User: The target is an HTH merR-type domain-containing protein from Candidatus Schekmanbacteria, possibly just one domain of it.

Target sequence: MQIGDLAKKANISLRTIRYYEELGILLPAERSAGGFRRYDKKDFNKVMTIQRLKSVGLTLSEIKELFTIRKKSSVGGEAARKIYDFLEKRSFGLDERIEKFQQIKEDIEVSKELVKKCFECKRKINNCLRECNIKGKYKEVPKLFSAVI

Starting minibinder: SARRLRRLARRLEEIGFALLDLAWRMEQALGGPDGKNASPEARRAFRRFLAFVDALFAFYRRVKREVRREERRE

Structure prediction before any mutation:
């Protein structure tokens, strides 16, 4: 496929593809008989992998490091261990992010239930915290609830 | 010297990675490649940034060519 097809399929700019080549993340494109750059399925898979890794927080420099581990290693076992360690570190980082999202979701659900108790409240906003005993009645209110009330 | 030029090329390469990482983040915030779905003001700022990125890569290419010339002389 040509550079325009690759850019369209991968939803990135032609500029980005050319600079990936310049920085050595992609191999230099092969040329067709007409002189156009040609990209294959391996190039597309690599670009898509780059995009997925960037979406979870890796820099392009880290991604290039990962892609070159086998080339820089003299023994397959050495390369495999380095790749495993790299992937394990990223997996742990993702676990931490998942935990944060789960905690936020729990805070939202508790806050929803507390706010429901205010649906029929007729107090003026200025008097809400002074005259309302929701905090006194519930020993632990999420910080999210406290921030919005 | 070839050594100084190689060091400069490595620094430009590092900057190129950082600028492409930043360009990607800006594209995500702007709703697509080259910021095509952004306000006119945001698109102008993004284009000025991309012009800087293009200039850096042009300079990087020149430095790499000069490295090869110096290596052949040594």
């Amino acid at each position: 496929m040509q550079i325009g097809d690759l850019a369209k399929k991968a939803n990135i700019s032609l500029r980005t593809i050319r600079y990936y080549e310049e920085l050595g993340i992609l191999l230099p494109a092969e040329r067709s008989a007409g002189g156009f750059r040609r990209y294959d399925k391996k190039d597309f898979n690599k670009v898509m992998t780059i995009q997925r890794l960037k979406s979870v927080g890796l820099t392009l420099s880290e991604i290039k490091e990962l892609f070159t581990i086998r080339k820089k290693s003299s023994v397959g076992g050495e390369a495999a261990r380095k790749i495993y360690d790299f992937l394990e570190k990223r997996s742990f980082g993702l676990d931490e992010r998942i935990e944060k999202f789960q905690q936020i979701k729990e805070d939202i659900e508790v806050s929803k239930e507390l706010v429901k108790k205010c649906f029929e409240c007729k107090r003026k906003i200025n008097n809400c915290l002074r005259e309302c005993n929701i905090k006194g009645k519930y020993k632990e209110v999420p910080k999210l609830f406290s921030a919005v009330i | 010297s070839a050594r100084r030029l190689r060091r400069l090329a490595r620094r430009l390469e590092e900057i190129g990675f950082a600028l492409l990482d930043l360009a990607w983040r800006m594209e995500q915030a702007l709703g697509g490649p080259d910021g095509k779905n952004a306000s006119p003001e945001a698109r102008r700022a993004f284009r000025r940034f991309l012009a800087f990125v293009d200039a850096l890569f042009a300079f990087y290419r020149r430095v790499k060519r000069e490295v090869r010339r110096e290596e052949r002389r040594e």

All structures and binding effects here are computed rather than measured, and may be mistaken.

How does the binder fare with Asp21Val + Pro33Ser? Asp21, on its first helix, rests against the target's Thr59 and Leu60 and hydrogen-bonds to the Leu60 backbone. Pro33, in a loop, touches the target's Asn11.

Advisor: This mutant is predicted to bind worse, and it has no reliable placement on the target. Valine's side chain cannot hydrogen-bond, which may matter, though the loop substitution could also contribute.

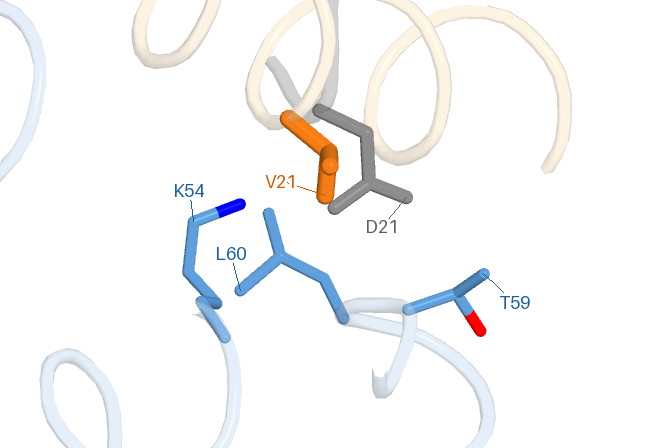
Asp21Val laid onto the earlier design's pose near the target's Lys54, Thr59 and Leu60, with the old side chain gray, the new one orange and target residues blue. These views use one predicted model apiece and draw its polar contacts as dashes; the description keeps to bonds found in a majority of the models.

User: What about Trp24Thr + Glu27Gln + Phe57Gly? On the first helix, Trp24 lies against the target's Lys54 and Ser55, and Glu27 grazes its Ser13. Phe57, on the second helix, covers the target's Tyr19, Glu22 and Leu23.

Advisor: It ranks worse, with no trustworthy pose. Losing two aromatic side chains probably removes much buried surface, and glycine may also loosen the helix.

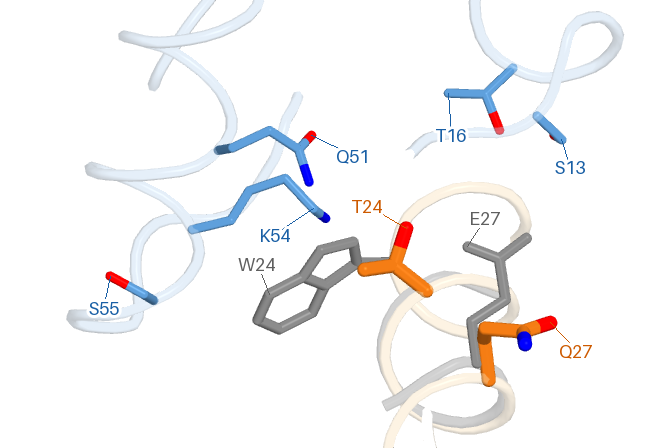
Trp24Thr and Glu27Gln laid onto the earlier design's pose, near the target's Ser13, Thr16, Lys54 and Ser55.

User: And Asp21Trp + Lys64Tyr? Asp21 bonds to the target's Leu60 backbone, while the binder's Lys64, on the second helix, forms a salt bridge with the target's Glu22.

Advisor: Predicted binding is far worse, and the arrangement is uncertain. Tryptophan may be too bulky for the aspartate's place, and tyrosine lacks the charge to pair with Glu22.

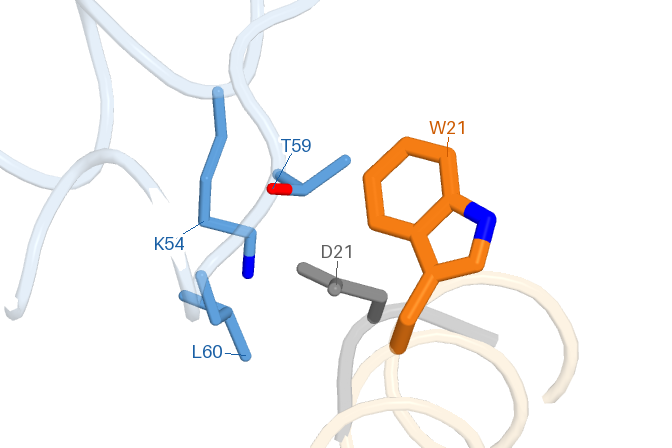
Asp21Trp beside the target's Lys54, Thr59 and Leu60.

User: Take Glu27Arg + Asp54Asn. Glu27 only brushes the target's Ser13. Asp54, on the second helix, makes a salt bridge to the target's Arg15 and a hydrogen bond to its Tyr19.

Advisor: This is a far poorer predicted binder, without a dependable pose. Asparagine keeps aspartate's shape but not its charge, so the lost bridge is a plausible cause. The new arginine could also be repelled by Arg15.

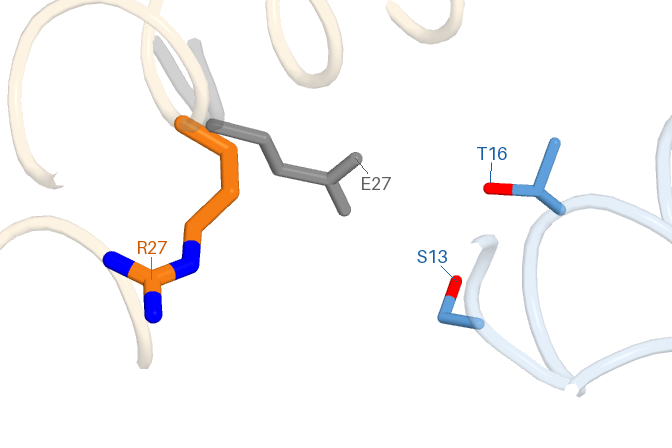
Glu27Arg laid onto the earlier design's pose, near the target's Ser13 and Thr16.

User: What happens with Pro33Ser + Arg61Met? Pro33 touches the target's Asn11, and Arg61, on the second helix, both leans on the target's Glu22 and pairs with its charge.

Advisor: The pair is predicted to weaken binding, leaving the binder's position unclear. Methionine is long but neutral, so it cannot keep the salt bridge. Serine may also make the loop floppier.

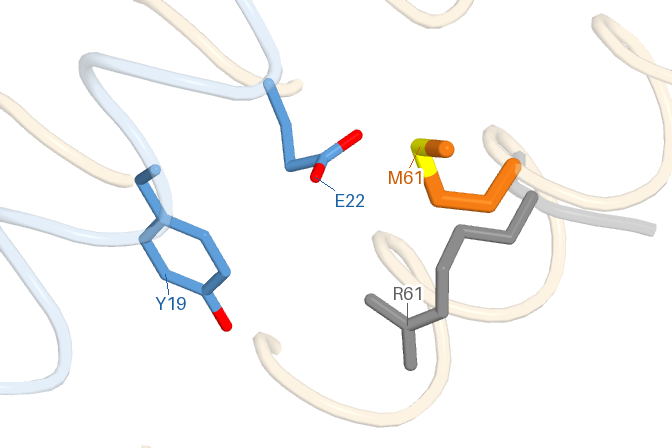
Arg61Met beside the target's Tyr19 and Glu22.

User: How about Glu13Arg + Asp54Gln? Glu13, on the first helix, bridges to the target's Lys64, and Asp54 holds the target's Arg15 and Tyr19.

Advisor: It ranks far worse, and no convincing pose emerges. Two acids facing positive target residues disappear at once, and one becomes positive itself, so a poorer charge match is the likely reason.

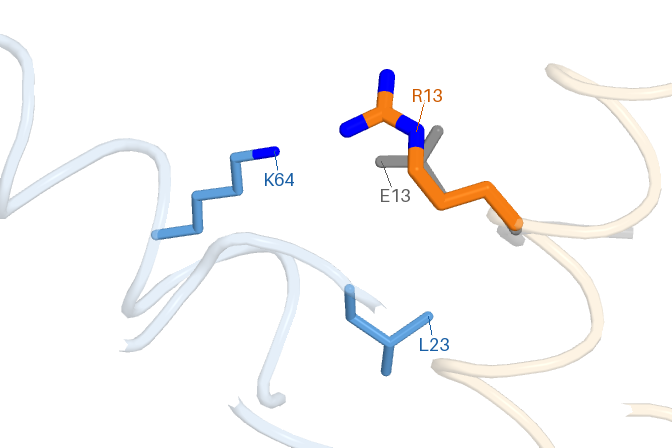
Glu13Arg near the target's Leu23 and Lys64.

User: Consider Phe57Leu + Arg61Ile. Phe57 sits against the target's Tyr19, Glu22 and Leu23, and Arg61 pairs with that same Glu22.

Advisor: The mutant is predicted to bind worse, with its placement unresolved. Leucine may not cover the patch as a flat ring does, and isoleucine offers Glu22 no charge.

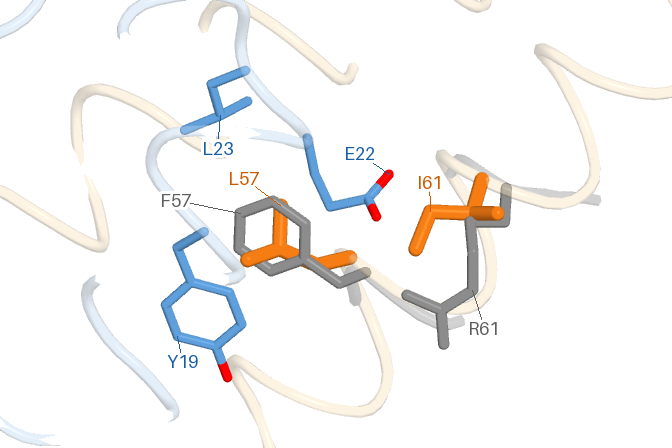
Phe57Leu and Arg61Ile facing the target's Tyr19, Glu22 and Leu23.

User: What of Phe17Leu + Leu50Met? Phe17, on the first helix, contacts the target's Leu23, Ile25, Leu60, Ser61 and Lys64. Leu50, on the second, lies against its Arg15.

Advisor: This one ranks better and becomes the best design so far. Leu17 keeps the target's Leu23, Leu60 and Ser61, and Met50 stays on Arg15. The binder's Asp54 now also rests against Arg15, while its Lys64 loses the salt bridge to Glu22. A smaller residue at 17 or a more flexible one at 50 may let the helices settle more comfortably, but their effects cannot be separated.

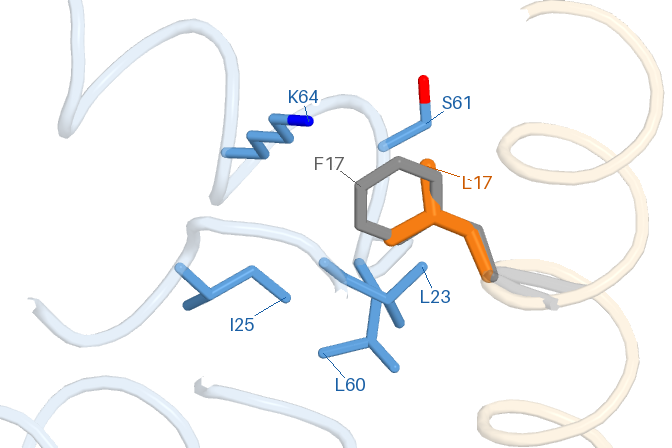
Phe17Leu among the target's Leu23, Ile25, Leu60, Ser61 and Lys64.

User: On that design, what does Asp21Glu + Asp54Glu + Lys64Tyr do? Asp21 meets the target's Thr59 and Leu60, and Asp54 its Arg15 and Tyr19. The binder's Lys64 hydrogen-bonds to the backbone of the target's Glu22.

Advisor: It is predicted to bind far worse and lacks a credible pose. Both acids keep their charge but grow by one carbon, which may push them out of bonding position. The tyrosine could also be responsible.

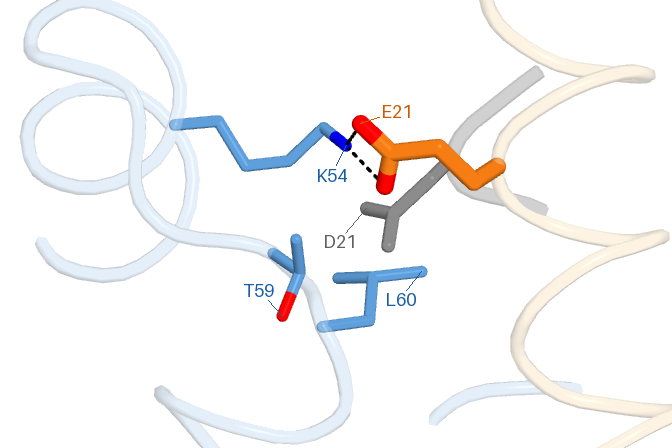
Asp21Glu beside the target's Lys54, Thr59 and Leu60.

User: And Leu17His + Trp24His? Leu17 nestles against the target's Leu23, Leu60 and Ser61, and Trp24 against its Lys54 and Ser55.

Advisor: The result is a much poorer predicted binder that cannot be placed reliably. Polar histidine probably suits the target's leucines badly, and at 24 it offers less surface than tryptophan.

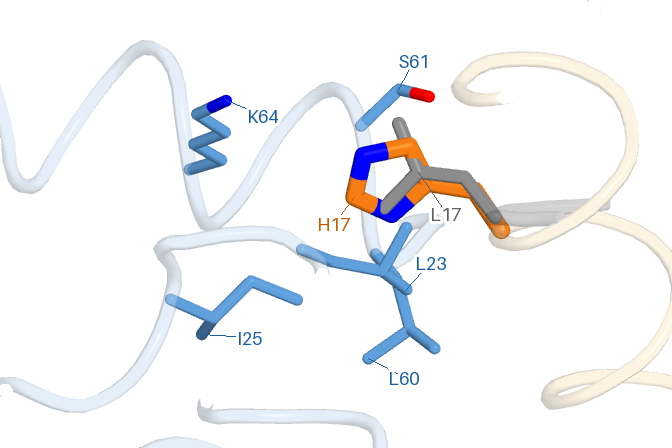
Leu17His among the target's Leu23, Ile25, Leu60, Ser61 and Lys64.

User: How does Ile15Ala + Ala38Gly do? Neither the binder's Ile15, on the first helix, nor its Ala38, in a loop, touches the target consistently.

Advisor: These substitutions are predicted to strengthen binding, making this the best design so far. Neither new residue has a stable target contact, and the binder's Leu20 loses its packing against the target's Leu23. The contacts do not explain the gain, which might come from the binder's own fold.

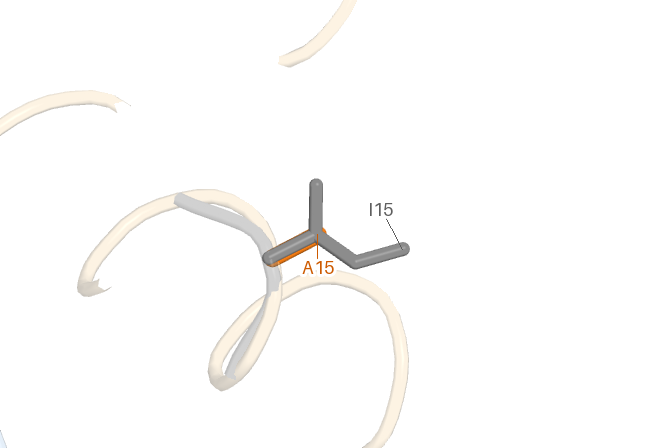
Ile15Ala, with no target residue close enough to be drawn.

User: Building on that, what about Gly16Leu + Leu17Ile + Met50Val? Gly16, on the first helix, skims the target's Leu23. Leu17 contacts its Leu23, Leu60 and Ser61, and Met50 its Arg15.

Advisor: It ranks worse. All three positions keep their partners, and the binder's Leu20 and Val53 gain packing on the target's Leu23 and Tyr19, respectively, so the contacts do not account for the drop. Isoleucine and valine branch next to the backbone and may suit these helices less well.

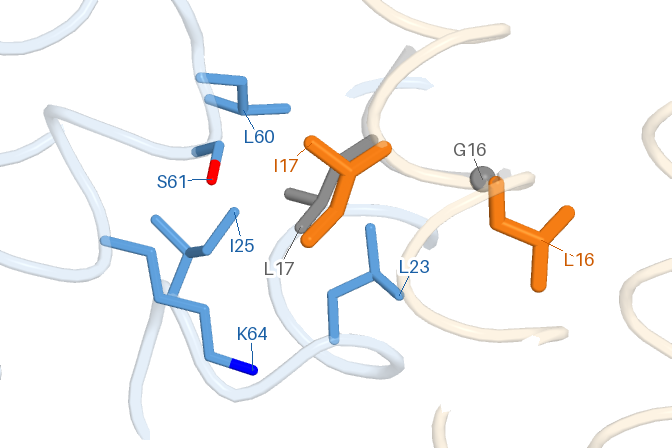
Leu17Ile and Gly16Leu near the target's Leu23, Ile25 and Leu60.

User: What comes of Pro33Val + Glu74Gln? Pro33 now lies on the target's Asn11 and Ile12, while Glu74, at the binder's end, has no lasting contact.

Advisor: The mutant ranks about the same, so it is not kept. Val33 holds both contacts and adds the target's Ser13, and Gln74 stays clear. Another small nonpolar residue seems able to stand in for the proline.

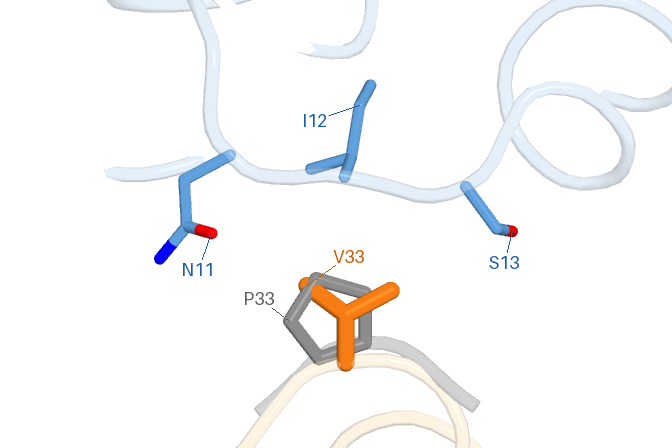
Pro33Val beside the target's Asn11, Ile12 and Ser13.

User: And Asp54Leu + Phe57Tyr? Asp54 bonds with the target's Arg15 and Tyr19, and Phe57 covers its Tyr19, Glu22 and Leu23.

Advisor: This mutant is predicted to bind far worse, with no settled pose. Leucine can make neither of the aspartate's bonds, and tyrosine's hydroxyl may crowd the neighboring patch.

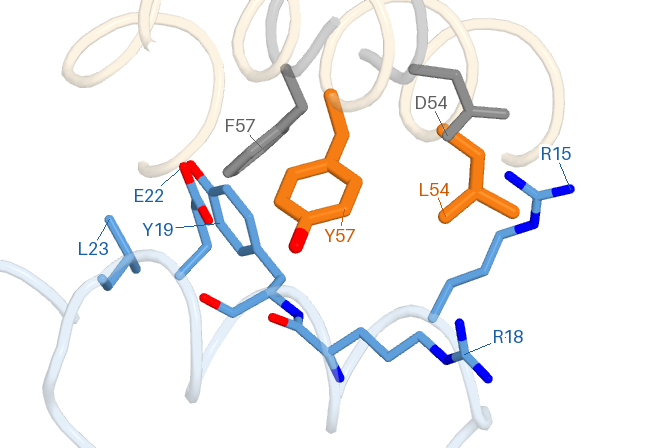
Phe57Tyr and Asp54Leu facing the target's Arg15, Tyr19, Glu22 and Leu23.

User: What about Asp21Ser + Glu27Asp? Asp21 rests on the target's Thr59 and Leu60 and bonds to the Leu60 backbone. Glu27 just reaches the target's Ser13.

Advisor: It ranks far worse. Ser21 keeps the backbone hydrogen bond but loses the packing, and Asp27 has no regular contact. The binder's Lys64 regains its bridge to the target's Glu22, to little avail. The hydrogen bond alone seems insufficient at 21, where aspartate's size and charge may also count, though Glu27Asp could share the blame.

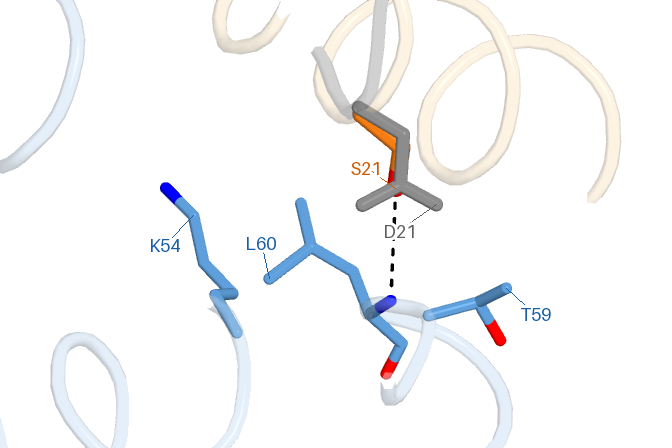
Asp21Ser beside the target's Lys54, Thr59 and Leu60.

User: Take Asp34Ser + Arg61Leu. In this design the loop residue Asp34 forms a salt bridge with the target's Arg15, and Arg61 forms one with its Glu22.

Advisor: The combination is a poorer predicted binder. Ser34 drops out of contact, and Leu61 touches Glu22 without pairing charges. The binder's Val53 gains packing on the target's Tyr19 and its Lys64 bridges to Glu22, but these apparently do not offset the two lost bridges.

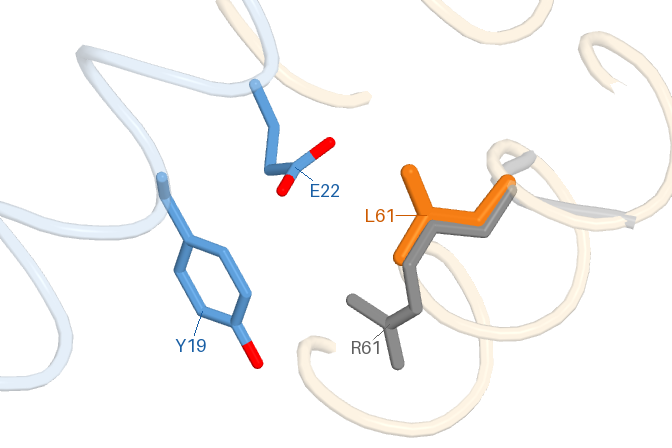
Arg61Leu beside the target's Tyr19 and Glu22.

User: How does Asp21Glu + Phe57His fare? Asp21 sits at the target's Thr59 and Leu60, and Phe57 on its Tyr19, Glu22 and Leu23.

Advisor: Predicted binding is much worse, and the pose is in doubt. Glutamate may be too long for the backbone bond, while histidine is a smaller, more polar ring for a largely nonpolar patch.

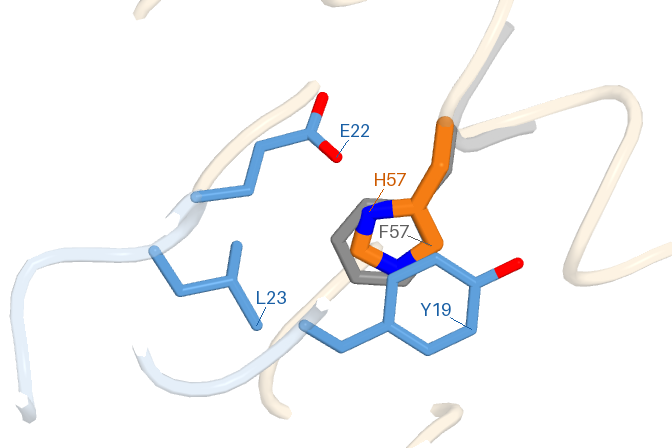
Phe57His facing the target's Tyr19, Glu22 and Leu23.

User: What does Ala23Gln + Arg25Ala + Gly35Leu do? The binder's Ala23 and Arg25 are on the first helix and Gly35 is in a loop, all without persistent target contacts.

Advisor: It is predicted to bind better and takes over as the best design so far. Gln23 hydrogen-bonds to the target's Thr16, while Ala25 and Leu35 remain out of contact. Packing also appears between the binder's Leu17, Leu20 and Val53 and the target's Ile25, Leu23 and Tyr19, respectively. Glutamine's reach and a snugger fit plausibly help, though no substitution can be credited alone.

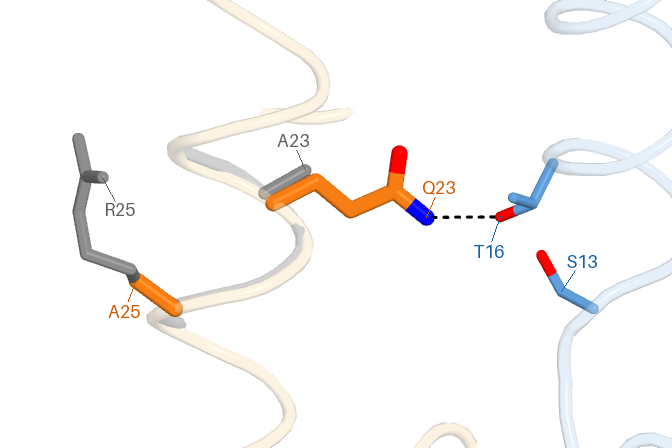
Ala23Gln and Arg25Ala near the target's Ser13 and Thr16.

User: From there, what about Leu20Ser + Lys64Arg? Leu20, on the first helix, fits among the target's Tyr19, Tyr20, Leu23 and Leu60. The binder's Lys64 bonds to the backbone of the target's Glu22.

Advisor: This ranks far worse. Ser20 only grazes Tyr19, Leu23 and Leu60, and the binder's Leu17 loses the target's Ile25. Arg64 keeps the backbone bond and adds a salt bridge to Glu22, and Met50 gains contact with Tyr19. The gap left in the hydrophobic center probably outweighs those additions.

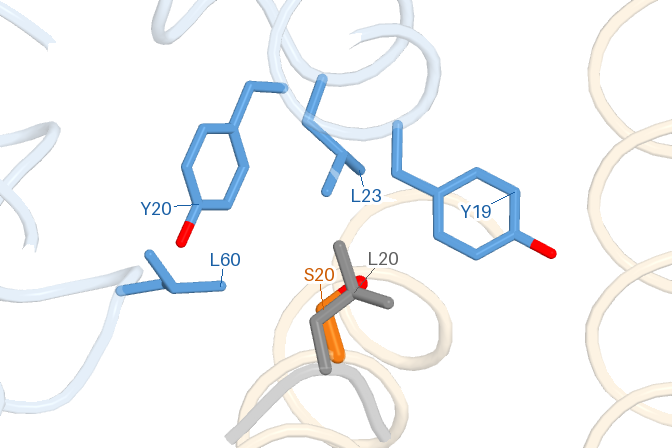
Leu20Ser among the target's Tyr19, Tyr20, Leu23 and Leu60.

User: Which design is best overall, and what does this target want?

Advisor: The best carries Ile15Ala + Phe17Leu + Ala23Gln + Arg25Ala + Gly35Leu + Ala38Gly + Leu50Met. It is predicted to bind far better than the starting design, with a confidently modelled interface.

Final sequence: SARRLRRLARRLEEAGLALLDLQWAMEQALGGPDLKNGSPEARRAFRRFMAFVDALFAFYRRVKREVRREERRE

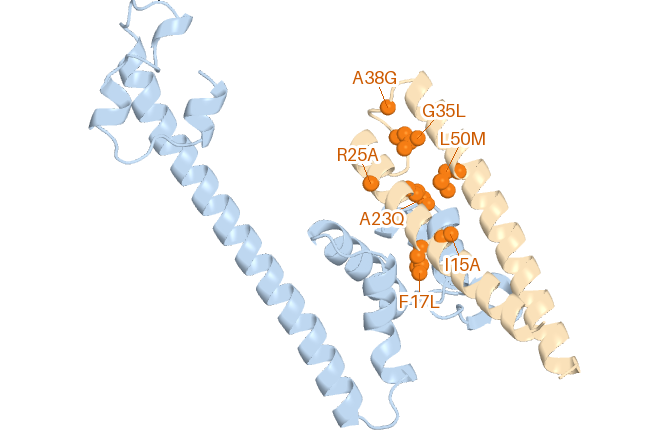
The whole final complex, with the target pale blue, the binder pale orange and side chains that differ from the start as orange spheres.

The predictions favor a hydrophobic center, with the binder's Leu17, Leu20, Val53 and Phe57 covering the target's Tyr19, Tyr20, Leu23, Ile25 and Leu60. Flanking it, Trp24 lies on the target's Lys54 and Ser55, Met50 on its Arg15, and a small nonpolar residue at 33 on its Asn11 and Ile12.

Around that center they favor short acids and well-matched charges. The binder's Asp21 bonds to the target's Leu60 backbone and, in the final design, bridges to its Lys54. Asp54 holds the target's Arg15 and Tyr19. Every mutant replacing either aspartate ranks worse, even with glutamate. The binder's Glu13 pairs with the target's Lys64, its Arg61 and Lys64 engage the target's Glu22, and its Gln23 reaches the target's Thr16.

Since every mutant combines substitutions, these preferences are inferences. The predictions argue against small or polar residues in the center, against replacing Phe57 or Trp24, and against removing the charges that face the target's Arg15 and Glu22.